Biochemist: The target is the sterol-binding protein from Nitrospirillum, possibly one domain of it. Its sequence: MVSVEDFIESVVGKLKTAIAAKPAPAKSLKIKIKDVGVVLANAATVEAQEGAADTVITVSRSDFENLASGKLNPQMAYLQGKIKIEGDPAAALQWLPFIQGKVS
The starting binder, an 82-residue minibinder: SKKKLSEEDRERIRKIIIVTLMPYPNGEPEAKEFIKKKYGGEKGLKKAVKAAKKEAKEAADDGDEEAKELLKHLEEAEKLVN

Modelled complex:
């Protein structure tokens, strides 16, 4: 089992890689990964930190892993209550491909 | 009268926006059935968007900043269903 800190670092790295491939959405994103930690993405900056964001996505570690690997469809995850979206909903939807690594 | 959306109202309206805006790149049949059952299909979703827009506008006119943002997204969603 990967440590909480290693997992968070992998999430930060994944988002940075995606932003390098395609410019980030203008609105900021906070990802709350239950029992793990928080990742804040604001423009080109991605850090494991708390903060204010224009949209907030809350998800379990396992559901995040399934989203990032393509095993879980984001639309179905939302309808099933596996992801919670707060704040600007259009901004959250723009960030989903970055979480999945589907930005090219 | 109450001029500010409750948290529950904002969540309900946000869900209407997300359901309307989220594309179906692979045509998931379960998502289509959810929309049919929950909103009565495309026509029912159109009615839900219009009703939510009226609610959000009333709150926005009274200075509810979160309602102003929801109204902006509801107006975009209305274009997609009409």
């Amino acid at each position: 089992m990967v440590s909480v800190e290693d997992f968070i670092e992998s999430v930060v790295g994944k988002l940075k890689t995606a932003i390098a491939a395609k410019p980030a959405p203008a609105k900021s994103l906070k990802i709350k990964i239950k029992d793990v930690g928080v990742v804040l993405a604001n423009a080109a900056t991605v850090e494991a930190q708390e903060g204010a964001a224009d949209t907030v996505i809350t998800v379990s570690r396992s559901d995040f892993e399934n989203l990032a690997s393509g095993k879980l469809n984001p639309q179905m995850a939302y309808l099933q209550g596996k992801i919670k979206i707060e704040g600007d909903p259009a901004a959250a939807l723009q960030w989903l491909p970055f979480i999945q690594g589907k930005v090219s | 009268s109450k001029k500010k959306l409750s948290e529950e109202d904002r969540e309900r309206i946000r869900k209407i926006i997300i359901v309307t805006l989220m594309p179906y790149p692979n045509g998931e049949p379960e998502a289509k059935e959810f929309i049919k059952k929950k909103y009565g299909g495309e026509k029912g979703l159109k009615k839900a968007v219009k009703a939510a827009k009226k609610e959000a506008k009333e709150a926005a006119d009274d200075g509810d900043e979160e309602a102003k943002e929801l109204l902006k997204h509801l107006e975009e969603a209305e274009k997609l269903v009409n």
All structures and binding effects discussed here are computed predictions; none has been measured. The first trial makes one mutation, E28Y. E28 sits in the loop after the binder's helix 1 and packs against target N73. What does tyrosine do there?

Structural biologist: Computed binding stays about level, so the starting design remains the incumbent. Y28 still packs against target N73 and adds a hydrogen bond to it. That extra bond buys nothing visible, perhaps because this loop contact contributes little.

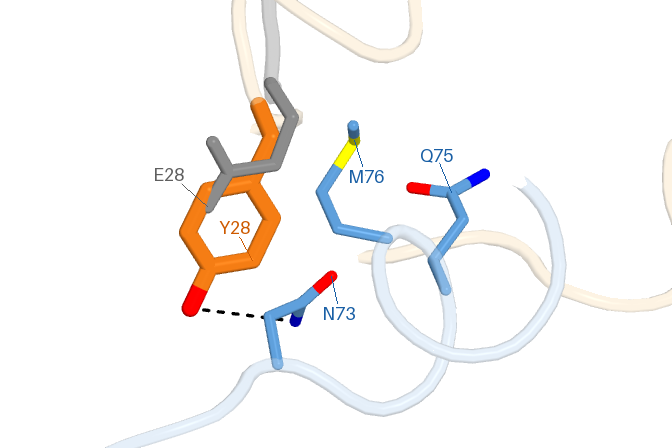
Close-up of E28Y, with the old side chain in gray, the new one in orange and target residues N73, Q75 and M76 in blue. Each close-up shows one of several predicted models, with close polar atoms joined by dashes; only those that persist from model to model count as bonds in the text.

Biochemist: Next come three mutations together in helix 1: I18L, M22I and P23K. I18 packs against target Y78, I85 and P89, and M22 against target Q75, Y78 and L93. P23 has no steady contact. How does the trio fare?

Structural biologist: Computed binding goes down, and the incumbent stays. The model gives no dependable placement for the variant, so its new contacts can't be read. Two nonpolar contact residues change shape while a charge arrives beside them; the loss can't be assigned to any one of the three.

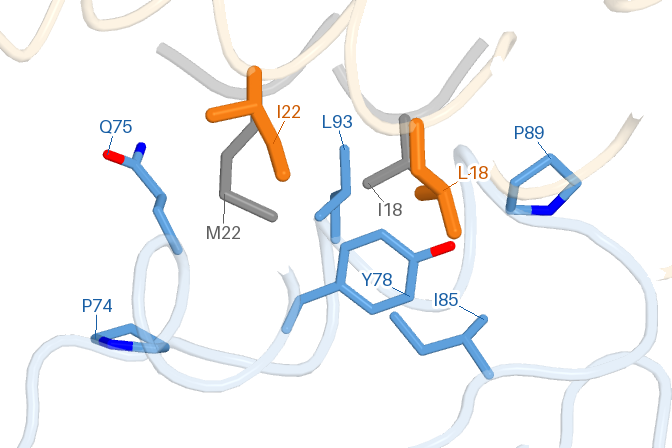
Close-up of I18L and M22I, with target residues P74, Q75, Y78, I85, P89 and L93.

Biochemist: G27N is a single mutation in the loop before helix 2. G27 has no steady contact with the target. Does asparagine change anything?

Structural biologist: Hardly: computed binding is about the same, and the incumbent is kept. N27 finds no steady target contact either. Elsewhere, binder R14 no longer packs against target E86, yet the prediction barely registers it.

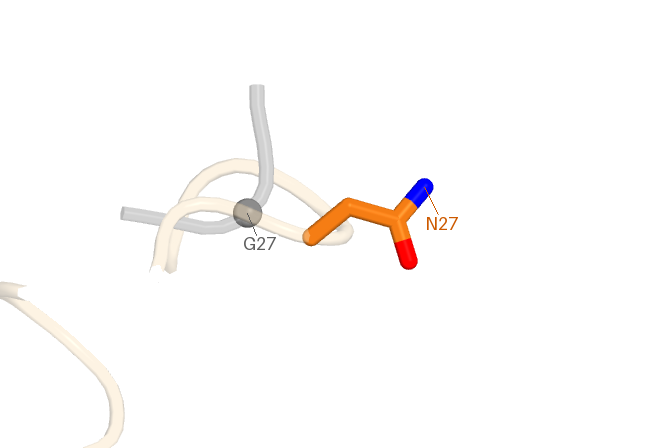
Close-up of G27N, with no target residue near enough to be drawn.

Biochemist: The next trial pairs E28W in the loop with A31E in helix 2. On the target, E28 packs against N73 and A31 against Q75. What follows?

Structural biologist: The pair takes computed binding down, so the incumbent is unchanged. No reliable pose emerges to show where W28 or E31 would go. The bulky tryptophan and the new negative charge are both plausible culprits, and this trial can't separate them.

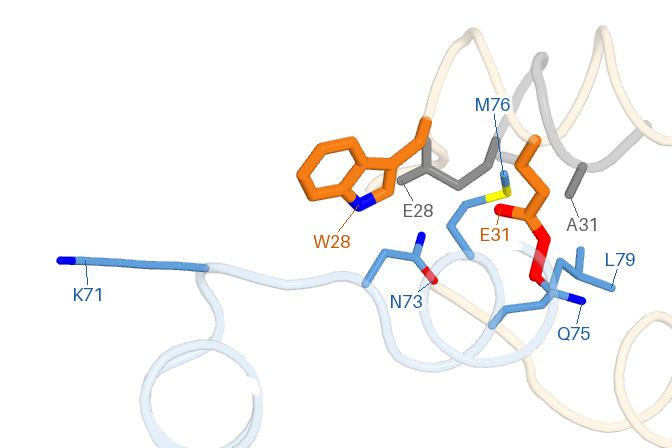
Close-up of A31E and E28W, with target residues K71, N73, Q75, M76 and L79.

Biochemist: Now three mutations: L21N in helix 1, E28R in the loop and E30Y in helix 2. L21 only grazes target A90 and L93, E28 packs against target N73, and E30 against target M76. Where does that lead?

Structural biologist: To lower computed binding; the incumbent holds its place. Again the modelled pose is too uncertain to yield contacts. Asparagine is a polar replacement next to target alanine and leucine, which may hurt, but the other two changes could matter as much.

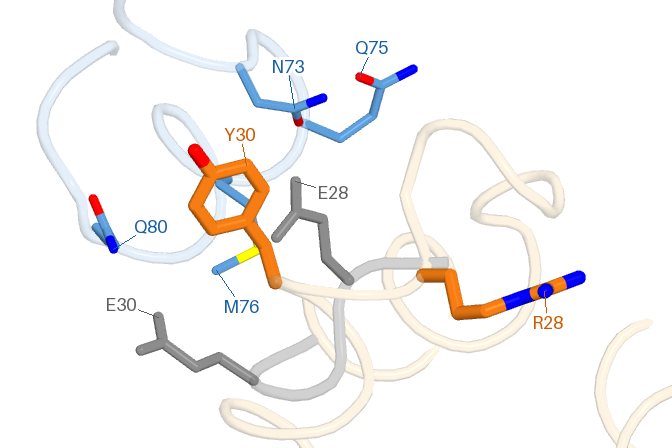
Close-up of E28R and E30Y, with target residues N73, Q75, M76 and Q80.

Biochemist: L21I tests position 21 alone, still against the starting design, where L21 grazes target A90 and L93. What does isoleucine do?

Structural biologist: Computed binding shows no real change, and the incumbent stays. I21 packs more fully against target A90 and L93, and binder I18 also reaches L93. Meanwhile binder R14 loses its hydrogen bond to the backbone of target G87. One aliphatic side chain has replaced another of equal size, and the gains and losses may cancel.

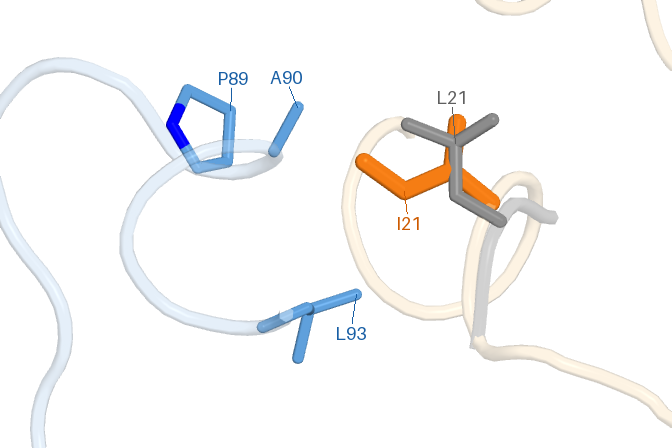
Close-up of L21I, with target residues P89, A90 and L93.

Biochemist: K15H and Y24E come together. K15, in helix 1, packs against target Y78; Y24, in the following loop, grazes target Q75. What is the effect?

Structural biologist: Computed binding goes up, and the double mutant becomes the incumbent. H15 keeps the packing against target Y78, while E24 has no steady contact. An aromatic histidine may suit a tyrosine neighbor better than lysine does, though the pair doesn't show which mutation helps.

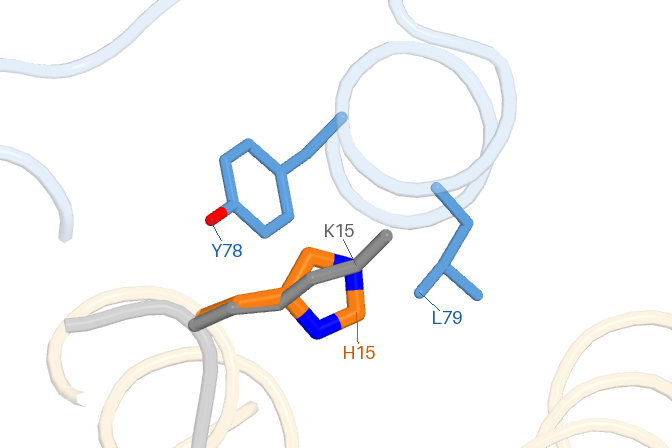
Close-up of K15H, with target residues Y78 and L79.

Biochemist: On that design, the next trial makes E11D and P23A in helix 1, plus E24Y, which restores the loop's original tyrosine. E11 and E24 have no steady contacts, and P23 grazes target Q75. And the result?

Structural biologist: Up once more, and this triple mutant is the new incumbent. D11 lightly touches target K84, an opposite charge, which may help a little. A23 and Y24 make no steady contacts, so the contacts don't divide the credit. H15 is carried forward; E24 is not.

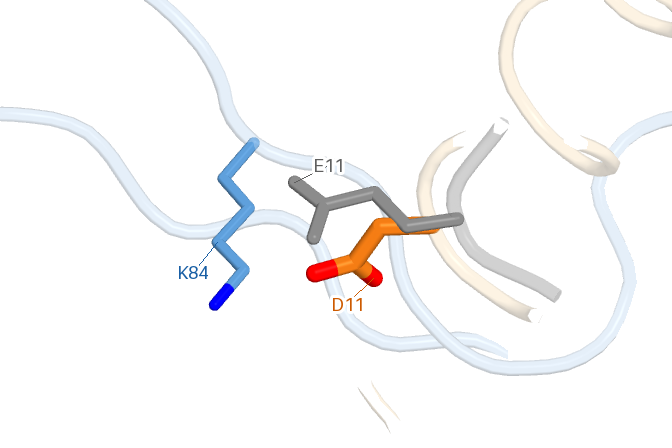
Close-up of E11D, with target residue K84.

Biochemist: L21K returns to position 21, alone. In the present incumbent, L21 packs against target A90 and L93. Can lysine stand in?

Structural biologist: Not by this prediction: computed binding drops, and the incumbent remains. K21 still packs against target L93 but loses A90, and binder I18 loses L93. New contacts from binder M22 to target P74 and from A23 to L79 don't make up for it. A charged group among nonpolar neighbors is the likely cost.

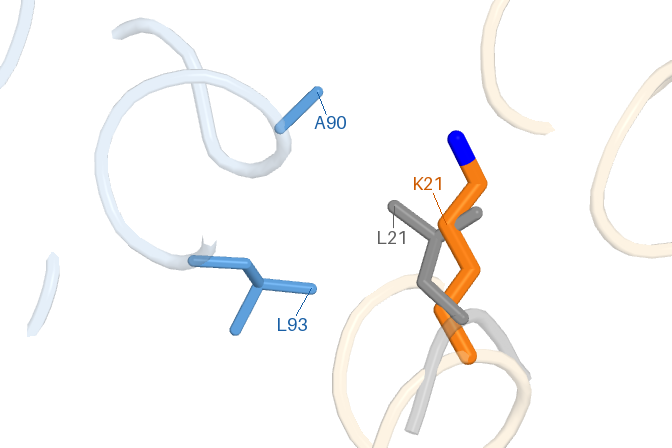
Close-up of L21K, with target residues A90 and L93.

Biochemist: R14S and H73Y are tried together. R14, in helix 1, packs against target I85, E86 and P89 and hydrogen-bonds to the backbone of G87. H73, in helix 4, hydrogen-bonds to target D88 and packs against P89. What happens?

Structural biologist: Computed binding falls a long way, so the incumbent is retained. There is no trustworthy pose for S14 or Y73. Serine is short and uncharged, so it probably can't replace arginine beside target E86, but H73Y may share the blame.

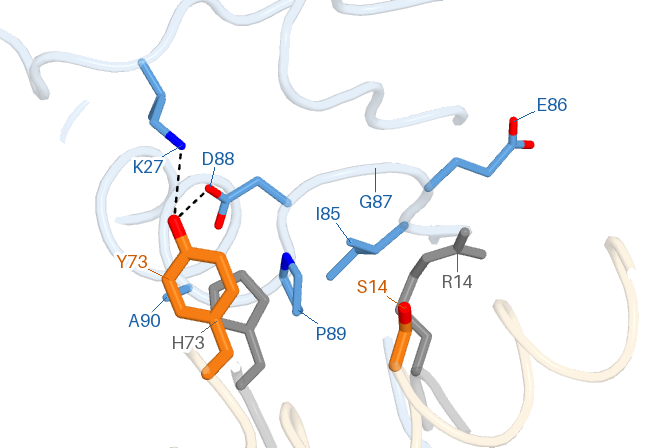
Close-up of H73Y and R14S, with target residues K27, I85, E86, G87, D88, P89 and A90.

Biochemist: Helix 1 next takes E7Q and I17W. E7 lies near target E86, like charge facing like, and I17 packs against target P89. How do they do?

Structural biologist: There is another large fall in computed binding, and the incumbent stands. The model doesn't settle on a pose. Glutamine should ease the repulsion from target E86, so the much bulkier tryptophan is the likelier problem, though the pair leaves that unproven.

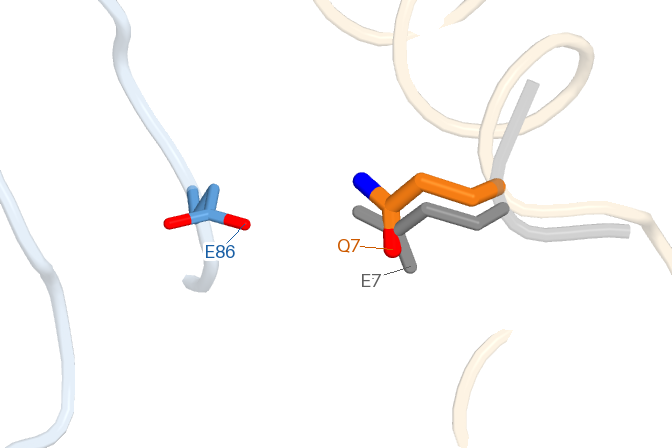
Close-up of E7Q, the variant laid onto the earlier design's pose, with target residue E86.

Biochemist: E7M, H15A and A31S form the next set. E7 is still near target E86, H15 packs against target Y78, and A31, in helix 2, has no steady contact. What becomes of them?

Structural biologist: Computed binding goes down; the incumbent keeps all three original residues. M7 touches nothing steadily, A15 only brushes target Y78, and S31 brushes Q75. Alanine is probably too small to keep the histidine's contact, but three mutations share this result.

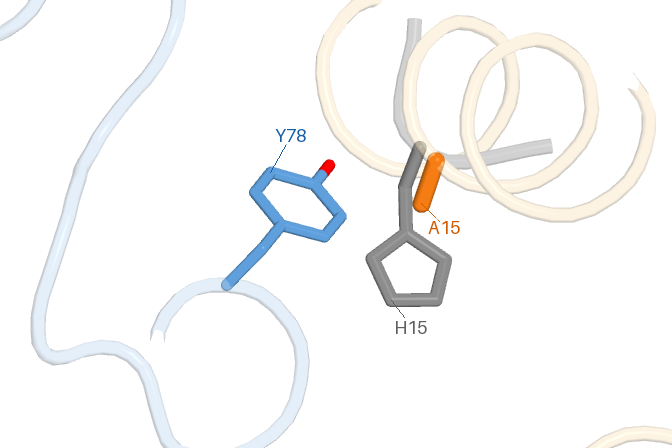
Close-up of H15A, with target residue Y78.

Biochemist: M22Y is a single mutation in helix 1, where M22 packs against target Q75 and L93. Does a large aromatic fit?

Structural biologist: It makes more contacts, yet computed binding goes down and the incumbent stays. Y22 packs against target P74, Q75, L93 and L96; binder A23 gains L79, and H73 gains A90. In exchange, I18 loses L93 and L21 loses both A90 and L93. The bulkier ring seems to displace its neighbors.

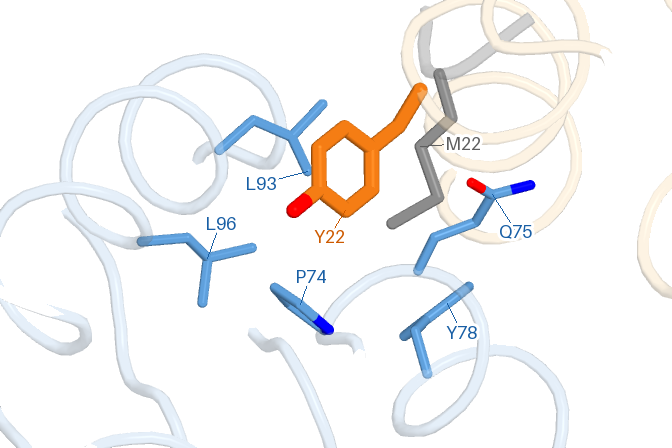
Close-up of M22Y, with target residues P74, Q75, Y78, L93 and L96.

Biochemist: The same M22Y is now joined by R14Y. R14 packs against target I85, E86 and P89 and hydrogen-bonds to the backbone of G87. What does the pair do?

Structural biologist: Computed binding drops sharply, further than with M22Y alone, and the incumbent is unchanged. The whole pose shifts: Y14 packs against target D88 and P89, Y22 keeps only Q75, and binder I17 loses P89. Since M22Y alone costs less, losing arginine's positive charge near target E86 probably adds to the damage.

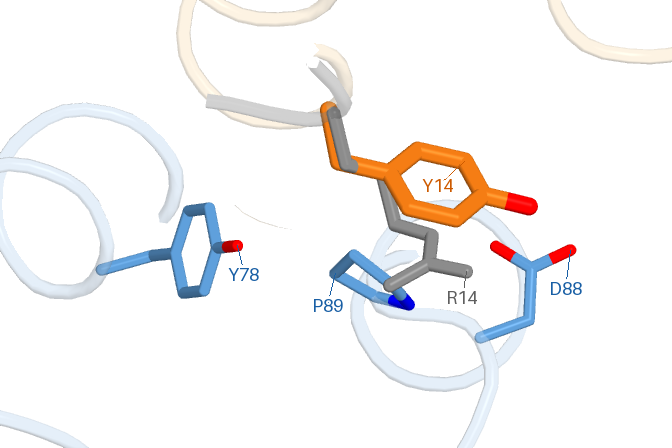
Close-up of R14Y, the old binder laid onto the new pose, with target residues Y78, D88 and P89.

Biochemist: V49I is in helix 3, where V49 has no steady contact with the target. Can a change there register at all?

Structural biologist: It does: computed binding goes up, and V49I joins the incumbent. I49 doesn't touch the target either. The one contact gained is binder E28 packing against target Q75, which hardly explains the rise.

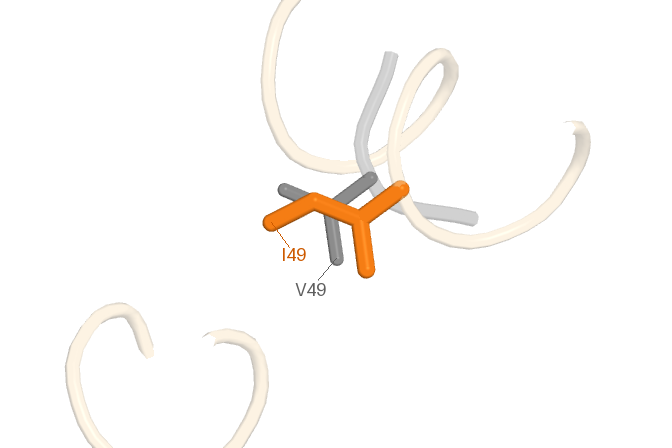
Close-up of V49I, with no target residue near enough to be drawn.

Biochemist: M22H is tested alone on this design, where M22 packs against target Q75, Y78 and L93. How does histidine compare?

Structural biologist: Far worse: computed binding plunges, and the incumbent keeps M22. No clear pose is left to inspect. Histidine is more polar than methionine, which probably suits target L93 poorly.

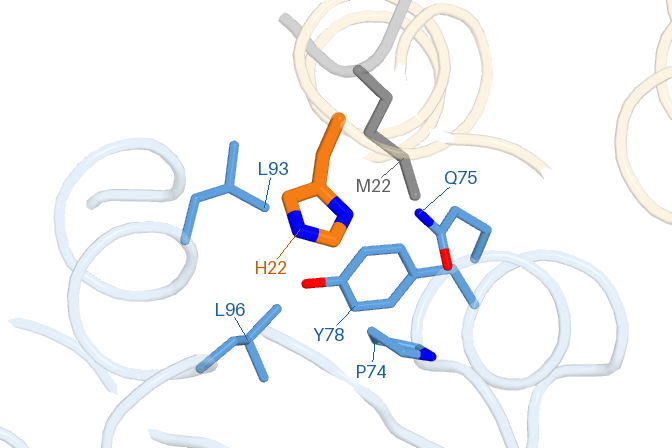
Close-up of M22H, with target residues P74, Q75, Y78, L93 and L96.

Biochemist: E28D goes back to the loop, where E28 now packs against target Q75. Does the shorter acid matter?

Structural biologist: Computed binding is essentially flat, and the incumbent retains E28. D28 packs against the same target glutamine. Charge is preserved and only length changes, which fits the small effect.

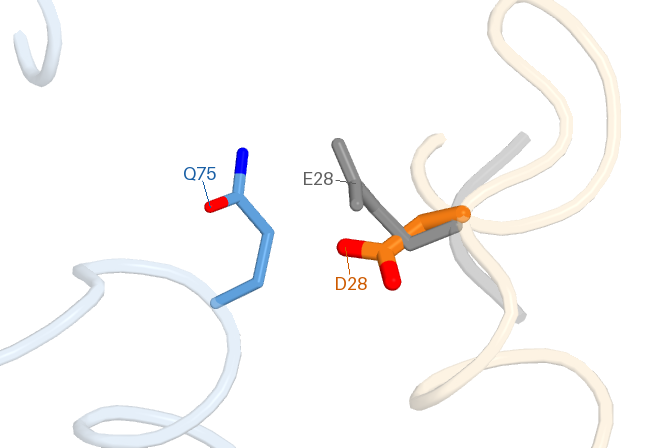
Close-up of E28D, with target residue Q75.

Biochemist: D11S, M22E and H73F are made together. D11 grazes target K84; M22 packs against target Q75, Y78 and L93; H73 hydrogen-bonds to target D88 and packs against P89. What is predicted?

Structural biologist: A steep loss of computed binding, with the incumbent left in place. The variant has no pose firm enough to interpret. Glutamate puts a charge near target L93, and phenylalanine can't hydrogen-bond to D88 through its side chain; either could contribute.

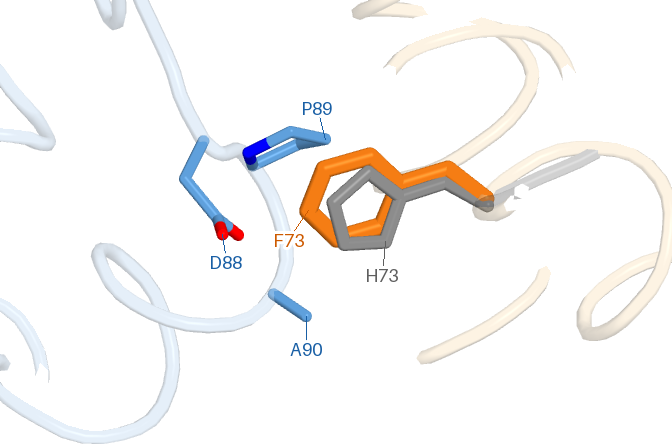
Close-up of H73F, the variant laid onto the earlier design's pose, with target residues D88, P89 and A90.

Biochemist: Which design stands at the end, and how does it differ from the start?

Structural biologist: The best is the V49I design. It carries E11D, K15H, P23A and V49I, and its computed binding is far above the start's, with a confidently modelled interface.
Final sequence: SKKKLSEEDRDRIRHIIIVTLMAYPNGEPEAKEFIKKKYGGEKGLKKAIKAAKKEAKEAADDGDEEAKELLKHLEEAEKLVN

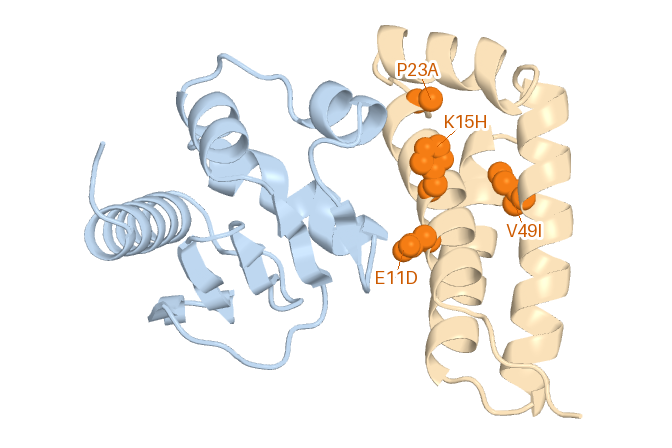
The whole final complex, target in pale blue and binder in pale orange, with side chains that differ from the start as orange spheres.

Biochemist: So what does this target want from a binder?

Structural biologist: The predictions favor a mostly nonpolar helix 1 with a few well-placed polar groups. I17, I18, L21 and M22 cover target Y78, I85, P89, A90 and L93. Position 21 accepts leucine or isoleucine but not lysine. Position 22 favors methionine: tyrosine and histidine each lower computed binding on their own. Keeping isoleucine at 17 and 18 looks prudent, though their replacements were only tried in company.

At the edge, a long, positively charged R14 suits target E86 and the backbone nearby, and H73 suits D88 and P89. Both replacements of each came with other mutations, so the case is strong for R14 and looser for H73. An aromatic H15 appears to suit target Y78, again without isolated proof. Easing the like charges between binder E7 and target E86 has shown no benefit, but E7 was never changed alone.

The loop is more forgiving: E28 tolerates tyrosine or aspartate, and G27 tolerates asparagine. V49I is a reminder that a residue away from the interface can also raise computed binding, for reasons the contacts don't reveal. What to avoid is charge or extra bulk within the nonpolar patch, and judging a mutation by its number of contacts: M22Y gains several and still loses computed binding.